Researcher: The target is a DksA/TraR C4-type zinc finger protein, and the binder is an 81-residue minibinder.

Target sequence: MPLDASRSEPRTHRLSAQEARQRLEHARDTRLAQLRALAGTGRTADDRFLAEQKAAVEGVLAEIDAAFARVTDGTYGRCEGCGKPVPAERLEILPYTRHCVACRTRTA

Starting binder: SAKELRRRLKKIIKKMKKKGLSKSMIKLVKSVLKFSKYYSRAFLEAFIKLAEKALKVSSPLGLMIIEIQLEEMFVEARPPQ

Backbone model:
């Protein structure tokens, strides 16, 4: 019957597609603002360092685009390492992640 | 010790809130604390040192750069090479 609170609430809530898109949009807007700020810095004493920061932000934007595709094709929210759902708490912070913490920290 | 590293993370969160640092930066540190058992000691030490630098930086560009670096560490879940 209803999914009431008579039991302990599971910590692995899945995000709806709408919630996932909202968080991906916010993450994208944040990263675009970071790129604008880095571009507006002009030339500084260490152009290589700023280029590395820009590349890191651009890499995240690419991962965000890939995550939007996963929402669209219905595969979003699964860990690519173990197949289990990625905890909602992690997706709320890193909506573009492909892995749970355990798989990300595992050594081969 | 792992207990000491978790205590340092708690102190960092408190100081970041007091300094008014970005909510997203604070959420990264809270997540590392919550899932601390999954991270190596080397990762936790490196993450903590970088987060402590954010407490000392006053420029908006410097804070943004540190947040980008913290996000990279968080995504990789490993210490920098």
């Amino acid at each position: 019957m209803p999914l009431d609170a008579s039991r302990s609430e599971p910590r692995t809530h899945r995000l709806s597609a709408q919630e996932a898109r909202q968080r991906l949009e916010h993450a994208r807007d944040t990263r675009l603002a970071q790129l604008r700020a880095l571009a507006g810095t002009g030339r500084t004493a260490d152009d290589r360092f700023l280029a590395e920061q820009k590349a890191a932000v651009e890499g995240v934007l690419a991962e965000i685009d890939a995550a939007f595709a996963r929402v669209t094709d219905g595969t979003y929210g699964r860990c690519e390492g173990c197949g289990k759902p990625v905890p909602a708490e992690r997706l709320e912070i890193l909506p573009y992640t492909r892995h749970c913490v355990a798989c990300r920290t595992r050594t081969a | 010790s792992a207990k000491e590293l978790r205590r340092r993370l708690k102190k960092i969160i408190k100081k970041m809130k007091k300094k008014g640092l970005s909510k997203s930066m604070i959420k990264l540190v809270k997540s590392v604390l919550k899932f601390s058992k999954y991270y190596s000691r080397a990762f936790l030490e490196a993450f903590i040192k970088l987060a402590e630098k954010a407490l000392k930086v006053s420029s908006p560009l410097g804070l943004m750069i540190i947040e980008i670096q913290l996000e990279e560490m968080f995504v990789e879940a490993r210490p920098p090479q």

Where do they meet?

Modeller: Binder helix 2 lies against the target around Glu89 and Val101, while helix 4 runs from target Leu38 and Phe49 across to Leu94 and Arg104. All structures and effects on binding here are computed, not measured.

Researcher: The starting binder is our first working design. Its Tyr39 rests on target Val101 and Thr105. True or false: Tyr39Phe weakens binding.

Modeller: True, predicted binding falls. No reliable pose emerges, but the hydroxyl, the only group removed, apparently matters.

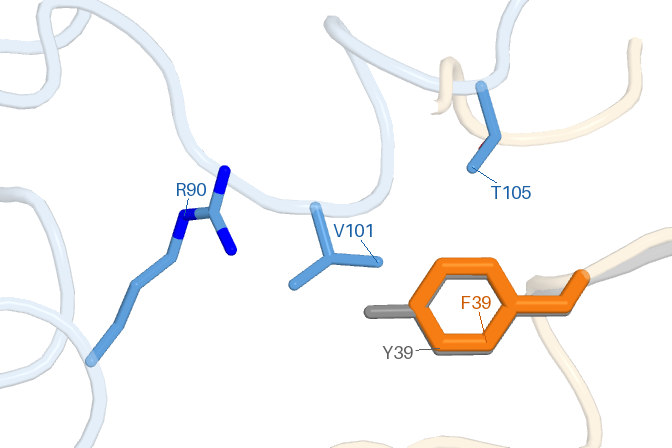
Tyr39Phe overlaid on the earlier pose, with the old side chain gray, the new orange, and target Arg90, Val101 and Thr105 blue. Each close-up shows one of several predicted models, with close polar atoms joined by dashes; the text goes by what most predictions agree on, which may be fewer bonds.

Researcher: Binder Met64, in helix 4, contacts target Gln34, Ala37 and Leu38. What's the outcome of Met64Tyr?

Modeller: A predicted reduction, with placement uncertain. A rigid ring may not fit where flexible methionine does.

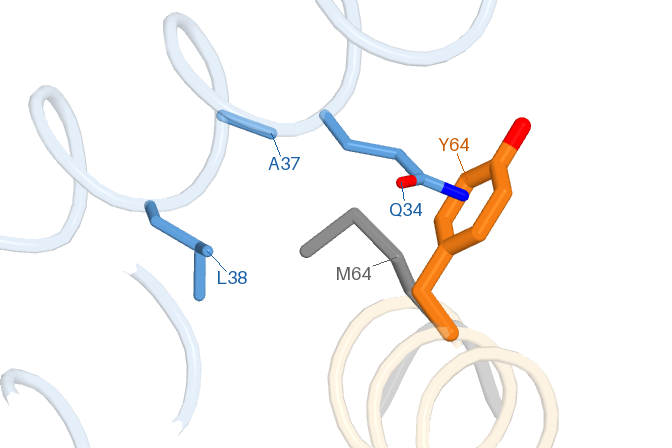
Met64Tyr overlaid on the earlier pose, beside target Gln34, Ala37 and Leu38.

Researcher: In helix 4, Leu61 grazes target Leu38 and Thr41, and Glu76 salt-bridges target Arg104. Say whether Leu61Ser with Glu76Pro raises binding.

Modeller: It doesn't; predicted binding drops, and the pose is unresolved. Proline could distort the helix, though either mutation may be responsible.

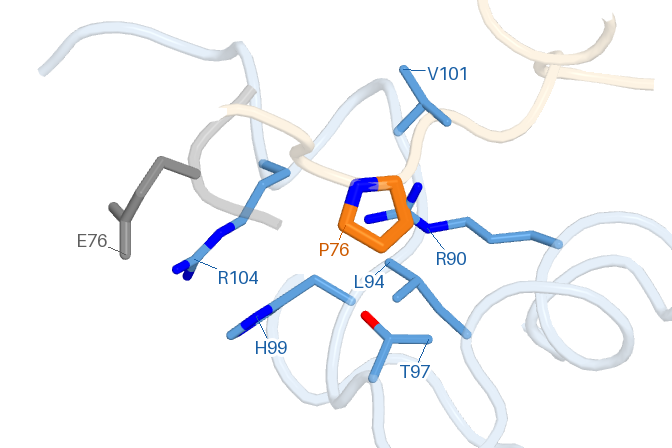
Glu76Pro overlaid on the earlier pose, near target Arg90 and Arg104.

Researcher: Helix 2's Ser31 brushes target Ile93, and binder loop residue Ala77 contacts target Arg104. Is binding preserved with Ser31Phe and Ala77Gly?

Modeller: Preserved and greatly improved, by prediction, so this becomes the working design. Phe31 covers target Glu89, Arg90, Ile93 and Val101, while Gly77 skims Arg104 and Thr105. Binder Leu28 gains target Ile93, though binder Phe35 and Ile65 lose Val101 and Gln53 respectively. Added burial, a freer loop or both could explain the gain.

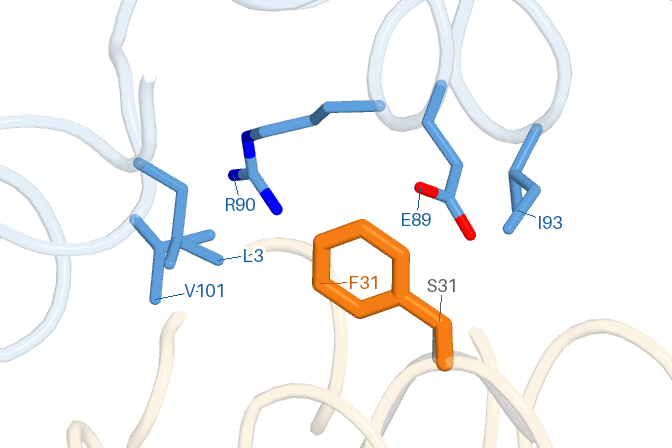
Ser31Phe among target Glu89, Arg90, Ile93 and Val101.

Researcher: Binder Phe35 now grazes target Glu89, and Ile65 rests on target Phe49. Does the Phe35Leu, Ile65Thr variant gain or lose affinity?

Modeller: It loses much of its predicted affinity and has no dependable pose. Polar threonine may suit Phe49 poorly, but neither mutation is isolated.

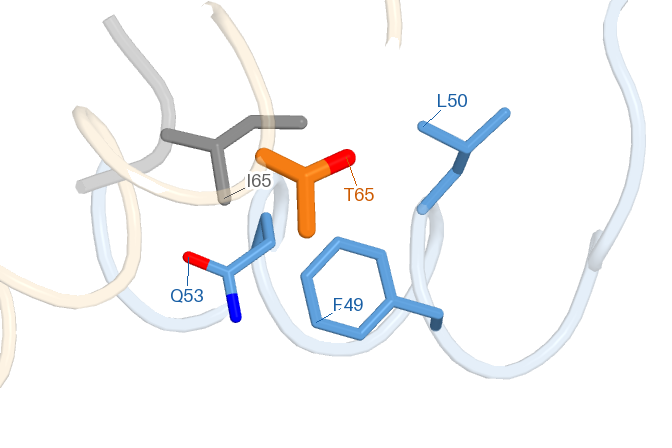
Ile65Thr beside target Phe49, Leu50 and Gln53.

Researcher: Binder Phe31 occupies the target's Ile93 patch, and Leu61 meets target Thr41. How would you describe the impact of Phe31Arg with Leu61Ile?

Modeller: Strongly negative, in the prediction. Placement is uncertain; target Arg90 might repel arginine, or branched isoleucine might fit badly.

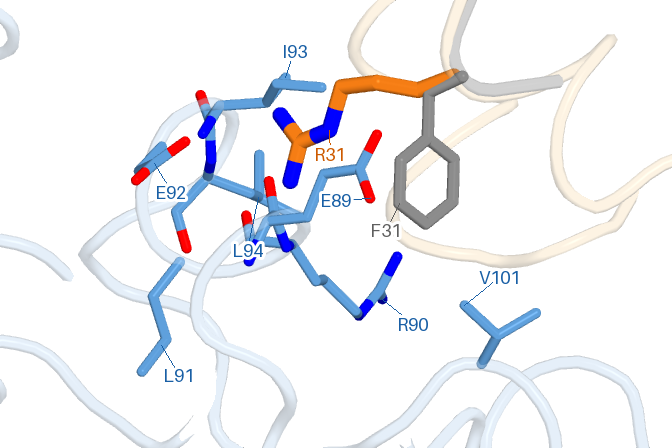
Phe31Arg overlaid on the earlier pose, near target Glu89, Arg90 and Ile93.

Researcher: Helix 2's Tyr38 contacts target Val101 and Ala102, with a backbone hydrogen bond to Thr105; binder Met64 lies against target Ala37 and its neighbours. True or false: Tyr38Lys with Met64His weakens binding.

Modeller: True, modelled binding falls sharply, leaving no trustworthy pose. Both mutations put more polar groups against largely nonpolar surfaces, a plausible cause.

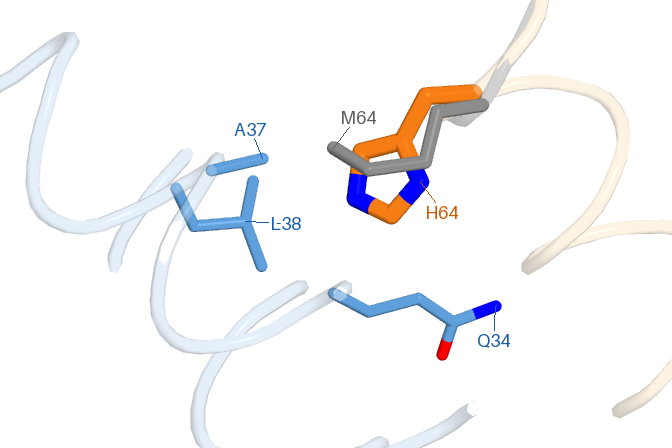
Met64His overlaid on the earlier pose, beside target Gln34, Ala37 and Leu38.

Researcher: Helix 2's Lys27 touches target Ile93, and helix 4's Ile68 touches target Gln34 and Val57. What's the outcome of Lys27Ile with Ile68Leu?

Modeller: A predicted reduction. Ile27 keeps Ile93, but Leu68 retains only Val57. Binder Leu28 loses Ile93, while Ile65 regains target Gln53. The lost packing may outweigh that gain.

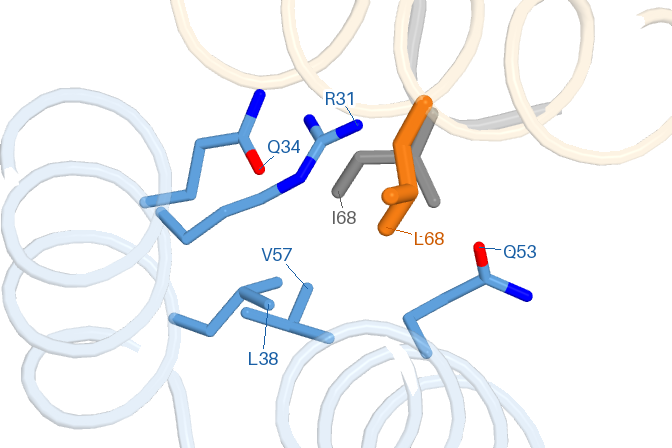
Ile68Leu near target Gln34, Gln53 and Val57.

Researcher: Binder Tyr39 sits in a loop against target Val101 and Thr105, and helix 4's Glu71 salt-bridges target Arg31. Say whether Tyr39Val with Glu71Asn raises binding.

Modeller: It doesn't; computed binding drops steeply, with no clear pose. Losing the ring, the charge or both could be responsible.

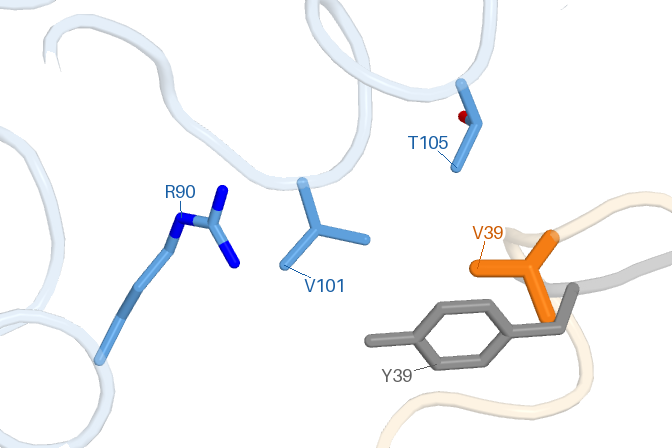
Tyr39Val beside target Arg90, Val101 and Thr105.

Researcher: Binder Gln69 brushes target Phe49 and Gln53, and binder loop residue Arg78 sits near target Arg104, also positive. Is binding preserved with Gln69Val and Arg78Met?

Modeller: No, it's predicted to be greatly reduced despite removing that apparent repulsion. Without a reliable pose, the cause stays open.

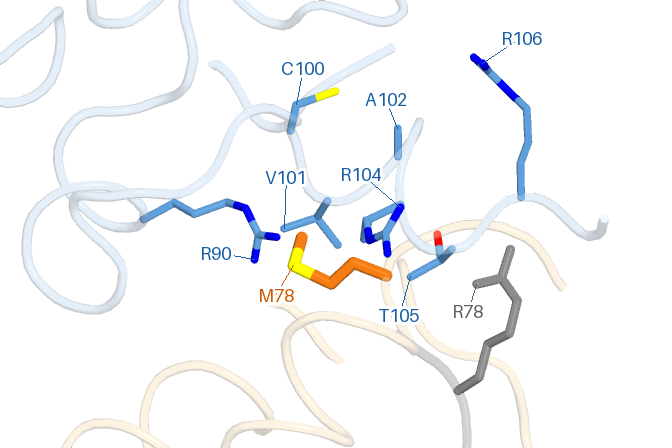
Arg78Met overlaid on the earlier pose, near target Arg104 and Thr105.

Researcher: Helix 4's Val75 contacts target Leu94 and Tyr96, with a backbone hydrogen bond to Arg104. Does Val75Phe gain or lose affinity?

Modeller: It gains predicted affinity and becomes the working design. Phe75 keeps those contacts and reaches target Glu63, probably filling space that valine leaves empty.

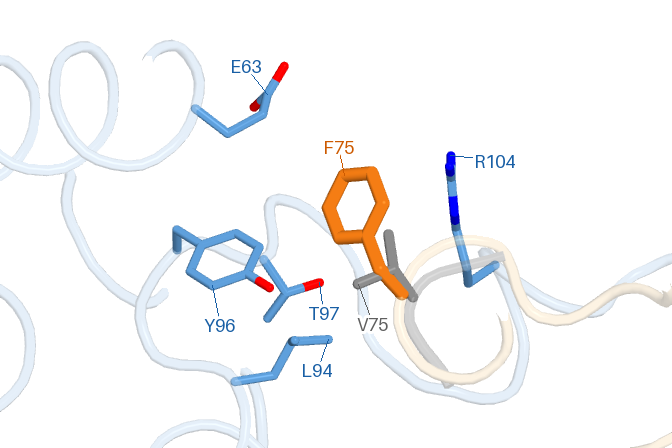
Val75Phe among target Glu63, Leu94, Tyr96 and Arg104.

Researcher: Binder Phe35 still skims target Glu89, and Arg78 neighbours target Arg104. What's the impact of Phe35Val with Arg78Val?

Modeller: Negligible, by prediction, so neither is kept. Val35 meets target Val101 and Val78 grazes Arg104; their effects may be small or cancel.

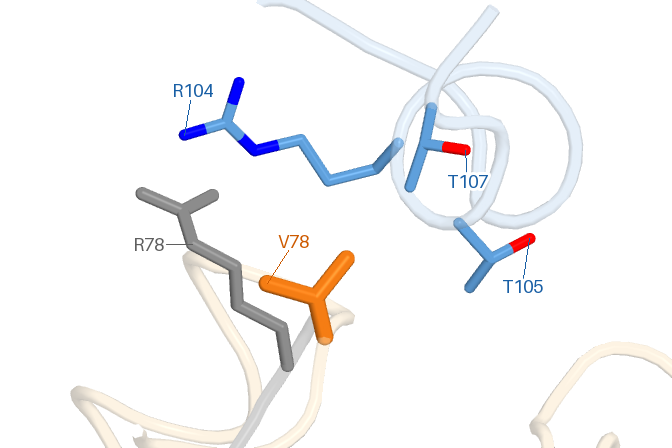
Arg78Val beside target Arg104, Thr105 and Thr107.

Researcher: Binder Glu71 salt-bridges target Arg31 and hydrogen-bonds Gln34; binder Gly77 skims target Arg104 and Thr105. True or false: Glu71Gln with Gly77Gln weakens binding.

Modeller: True, predicted binding is far weaker. Gln71 manages only a hydrogen bond to Arg31, Gln77 leans on Arg104, and binder Glu76 loses its backbone hydrogen bond there. Losing either the charge or glycine's flexibility could hurt.

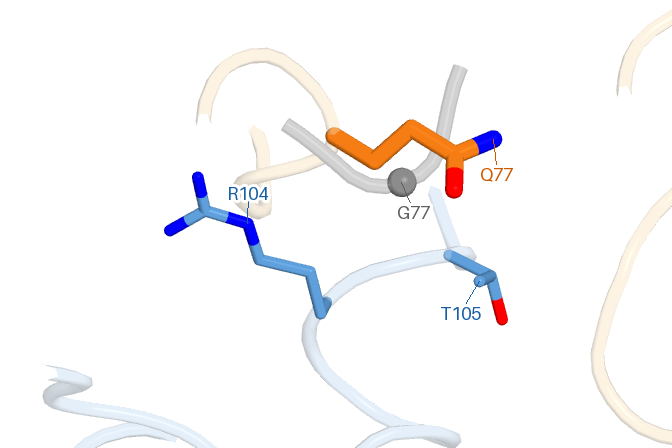
Gly77Gln beside target Arg104 and Thr105.

Researcher: Binder Tyr38 engages target Val101, Ala102 and Thr105, while helix 3's Glu45 has no lasting target contact. What's the outcome of Tyr38Leu with Glu45Arg?

Modeller: No meaningful predicted shift, so the working design stands. Leu38 loses only Ala102, Arg45 stays unengaged, and binder Arg78 hydrogen-bonds target Arg104's backbone. Leucine seems to supply enough packing.

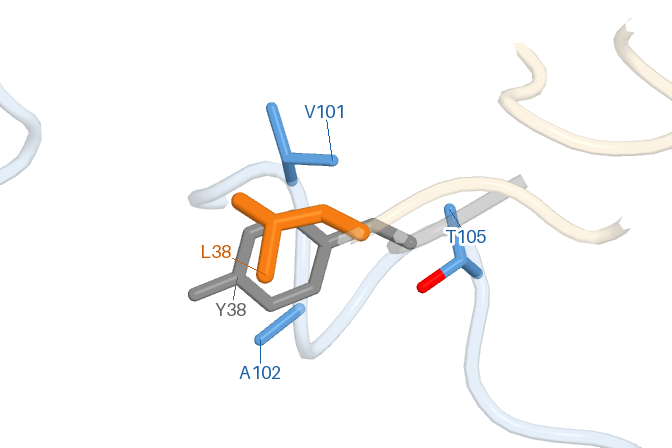
Tyr38Leu beside target Val101, Ala102 and Thr105.

Researcher: Binder Glu76 holds target Arg104 through a salt bridge and a backbone hydrogen bond. Say whether Glu76Asp, paired with that same Tyr38Leu, raises binding.

Modeller: It doesn't; modelled binding falls. Leu38 behaves as before and Asp76 keeps both interactions, so the contacts offer little explanation. Comparison with the previous variant tentatively implicates the shorter aspartate.

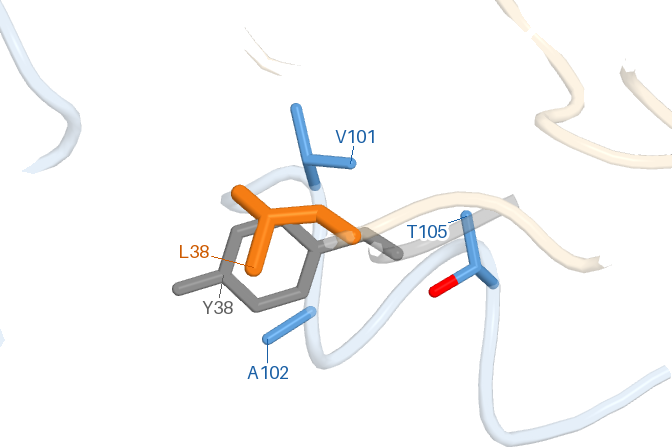
Tyr38Leu in this variant, with target Val101, Ala102 and Thr105.

Researcher: Is binding preserved with Arg78Leu alone, removing the binder's positive charge beside target Arg104?

Modeller: No, predicted binding is greatly reduced. Leu78 contacts target Ala108, which doesn't explain the loss. Nearby like charges aren't necessarily a flaw worth removing.

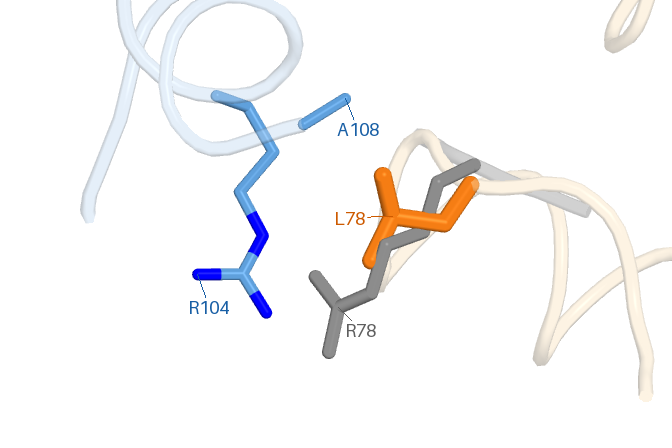
Arg78Leu near target Arg104 and Ala108.

Researcher: Binder Phe31 covers target Glu89, Arg90, Ile93 and Val101. Does Phe31Glu gain or lose affinity?

Modeller: Neither; computed affinity is conserved, and Phe31 stays. Glu31 touches Ile93 while approaching negative Glu89, and binder Phe35 picks up Val101, perhaps compensating. The ring therefore seems dispensable here.

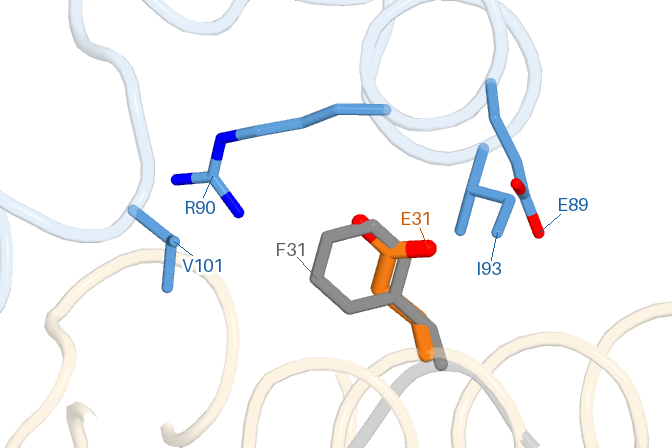
Phe31Glu among target Glu89, Arg90, Ile93 and Val101.

Researcher: Helix 2's Ser24 makes no consistent target contact, and helix 4's Phe74 rests on target Ile93 and Leu94. How would you describe the impact of Ser24Lys with Phe74Val?

Modeller: Strongly positive, by prediction, making this the working design. Lys24 lies against Ile93 and hydrogen-bonds its backbone, despite nearby target Arg31. Val74 keeps Leu94 and adds a backbone hydrogen bond to target Arg90. Binder Phe35 gains target Pro87 and Val101, and binder Glu71 gains Leu94, though Glu76 loses its backbone bond to target Arg104. The smaller valine may make room for lysine, but their contributions aren't separable.

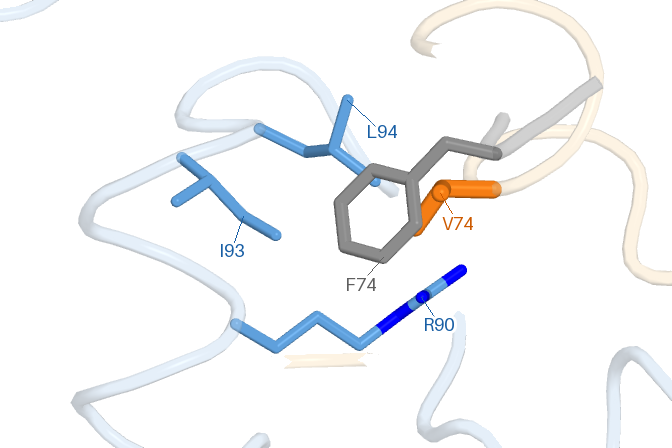
Phe74Val beside target Arg90, Ile93 and Leu94.

Researcher: Binder Glu72 grazes target Ala56; Phe75 contacts target Glu63, Leu94, Tyr96, Thr97 and Arg104. True or false: Glu72Lys with Phe75His weakens binding.

Modeller: False; it's predicted to bind about as well, and isn't kept. Lys72 is unengaged. His75 retains Leu94, Tyr96 and Arg104 and adds a backbone hydrogen bond to target Arg90. Binder Ile65 and Glu71 gain target Leu38 and Tyr96 respectively, while binder Glu76 loses its salt bridge. These changes may balance.

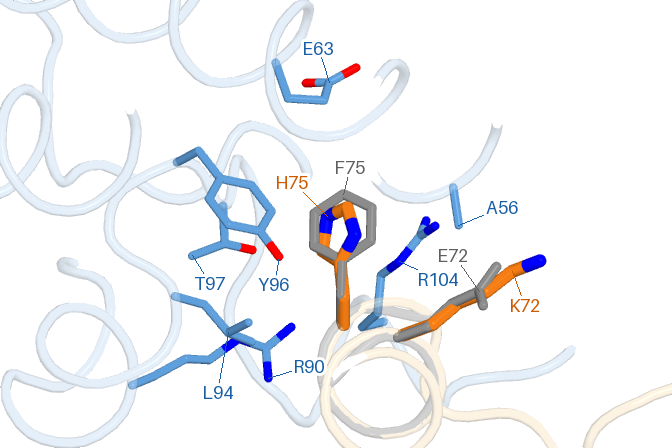
Phe75His and Glu72Lys near target Ala56, Arg90, Leu94 and Tyr96.

Researcher: Which design ranks highest overall?

Modeller: The one carrying Ser24Lys, Ser31Phe, Phe74Val, Val75Phe and Ala77Gly. It's predicted to bind far better than the start, with a confidently modelled interface.

Its sequence: SAKELRRRLKKIIKKMKKKGLSKKMIKLVKFVLKFSKYYSRAFLEAFIKLAEKALKVSSPLGLMIIEIQLEEMVFEGRPPQ

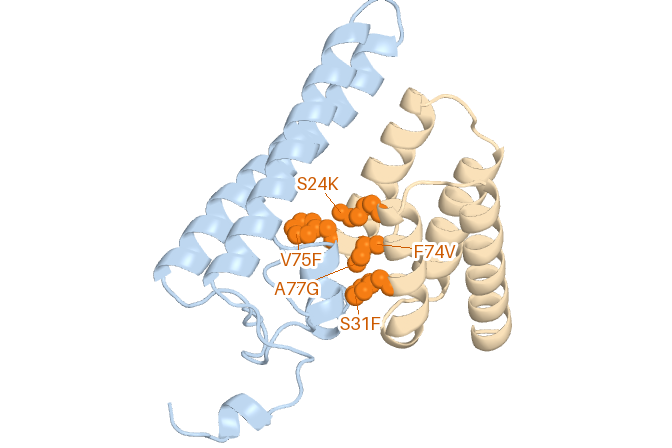
The final complex, with the target pale blue, the binder pale orange, and side chains differing from the start as orange spheres.

Researcher: What does this target want from a binder?

Modeller: The predictions favor close packing around target Ile93, Leu94, Tyr96 and Val101. On the binder, single mutations support phenylalanine over valine at 75, tyrosine over phenylalanine at 39, and methionine over tyrosine at 64, facing target Leu38.

Paired mutations less directly favor lysine at 24 with compact valine at 74, glycine at 77, isoleucines at 65 and 68, and glutamates at 71 and 76 facing target Arg31 and Arg104. Binder position 31 accepts phenylalanine or glutamate, while 38 appears to tolerate leucine and 75 histidine.

The predictions disfavor leucine in place of binder Arg78. On paired evidence only, they also argue against arginine at 31, proline or aspartate at 76, and polar replacements at 38, 64 and 65.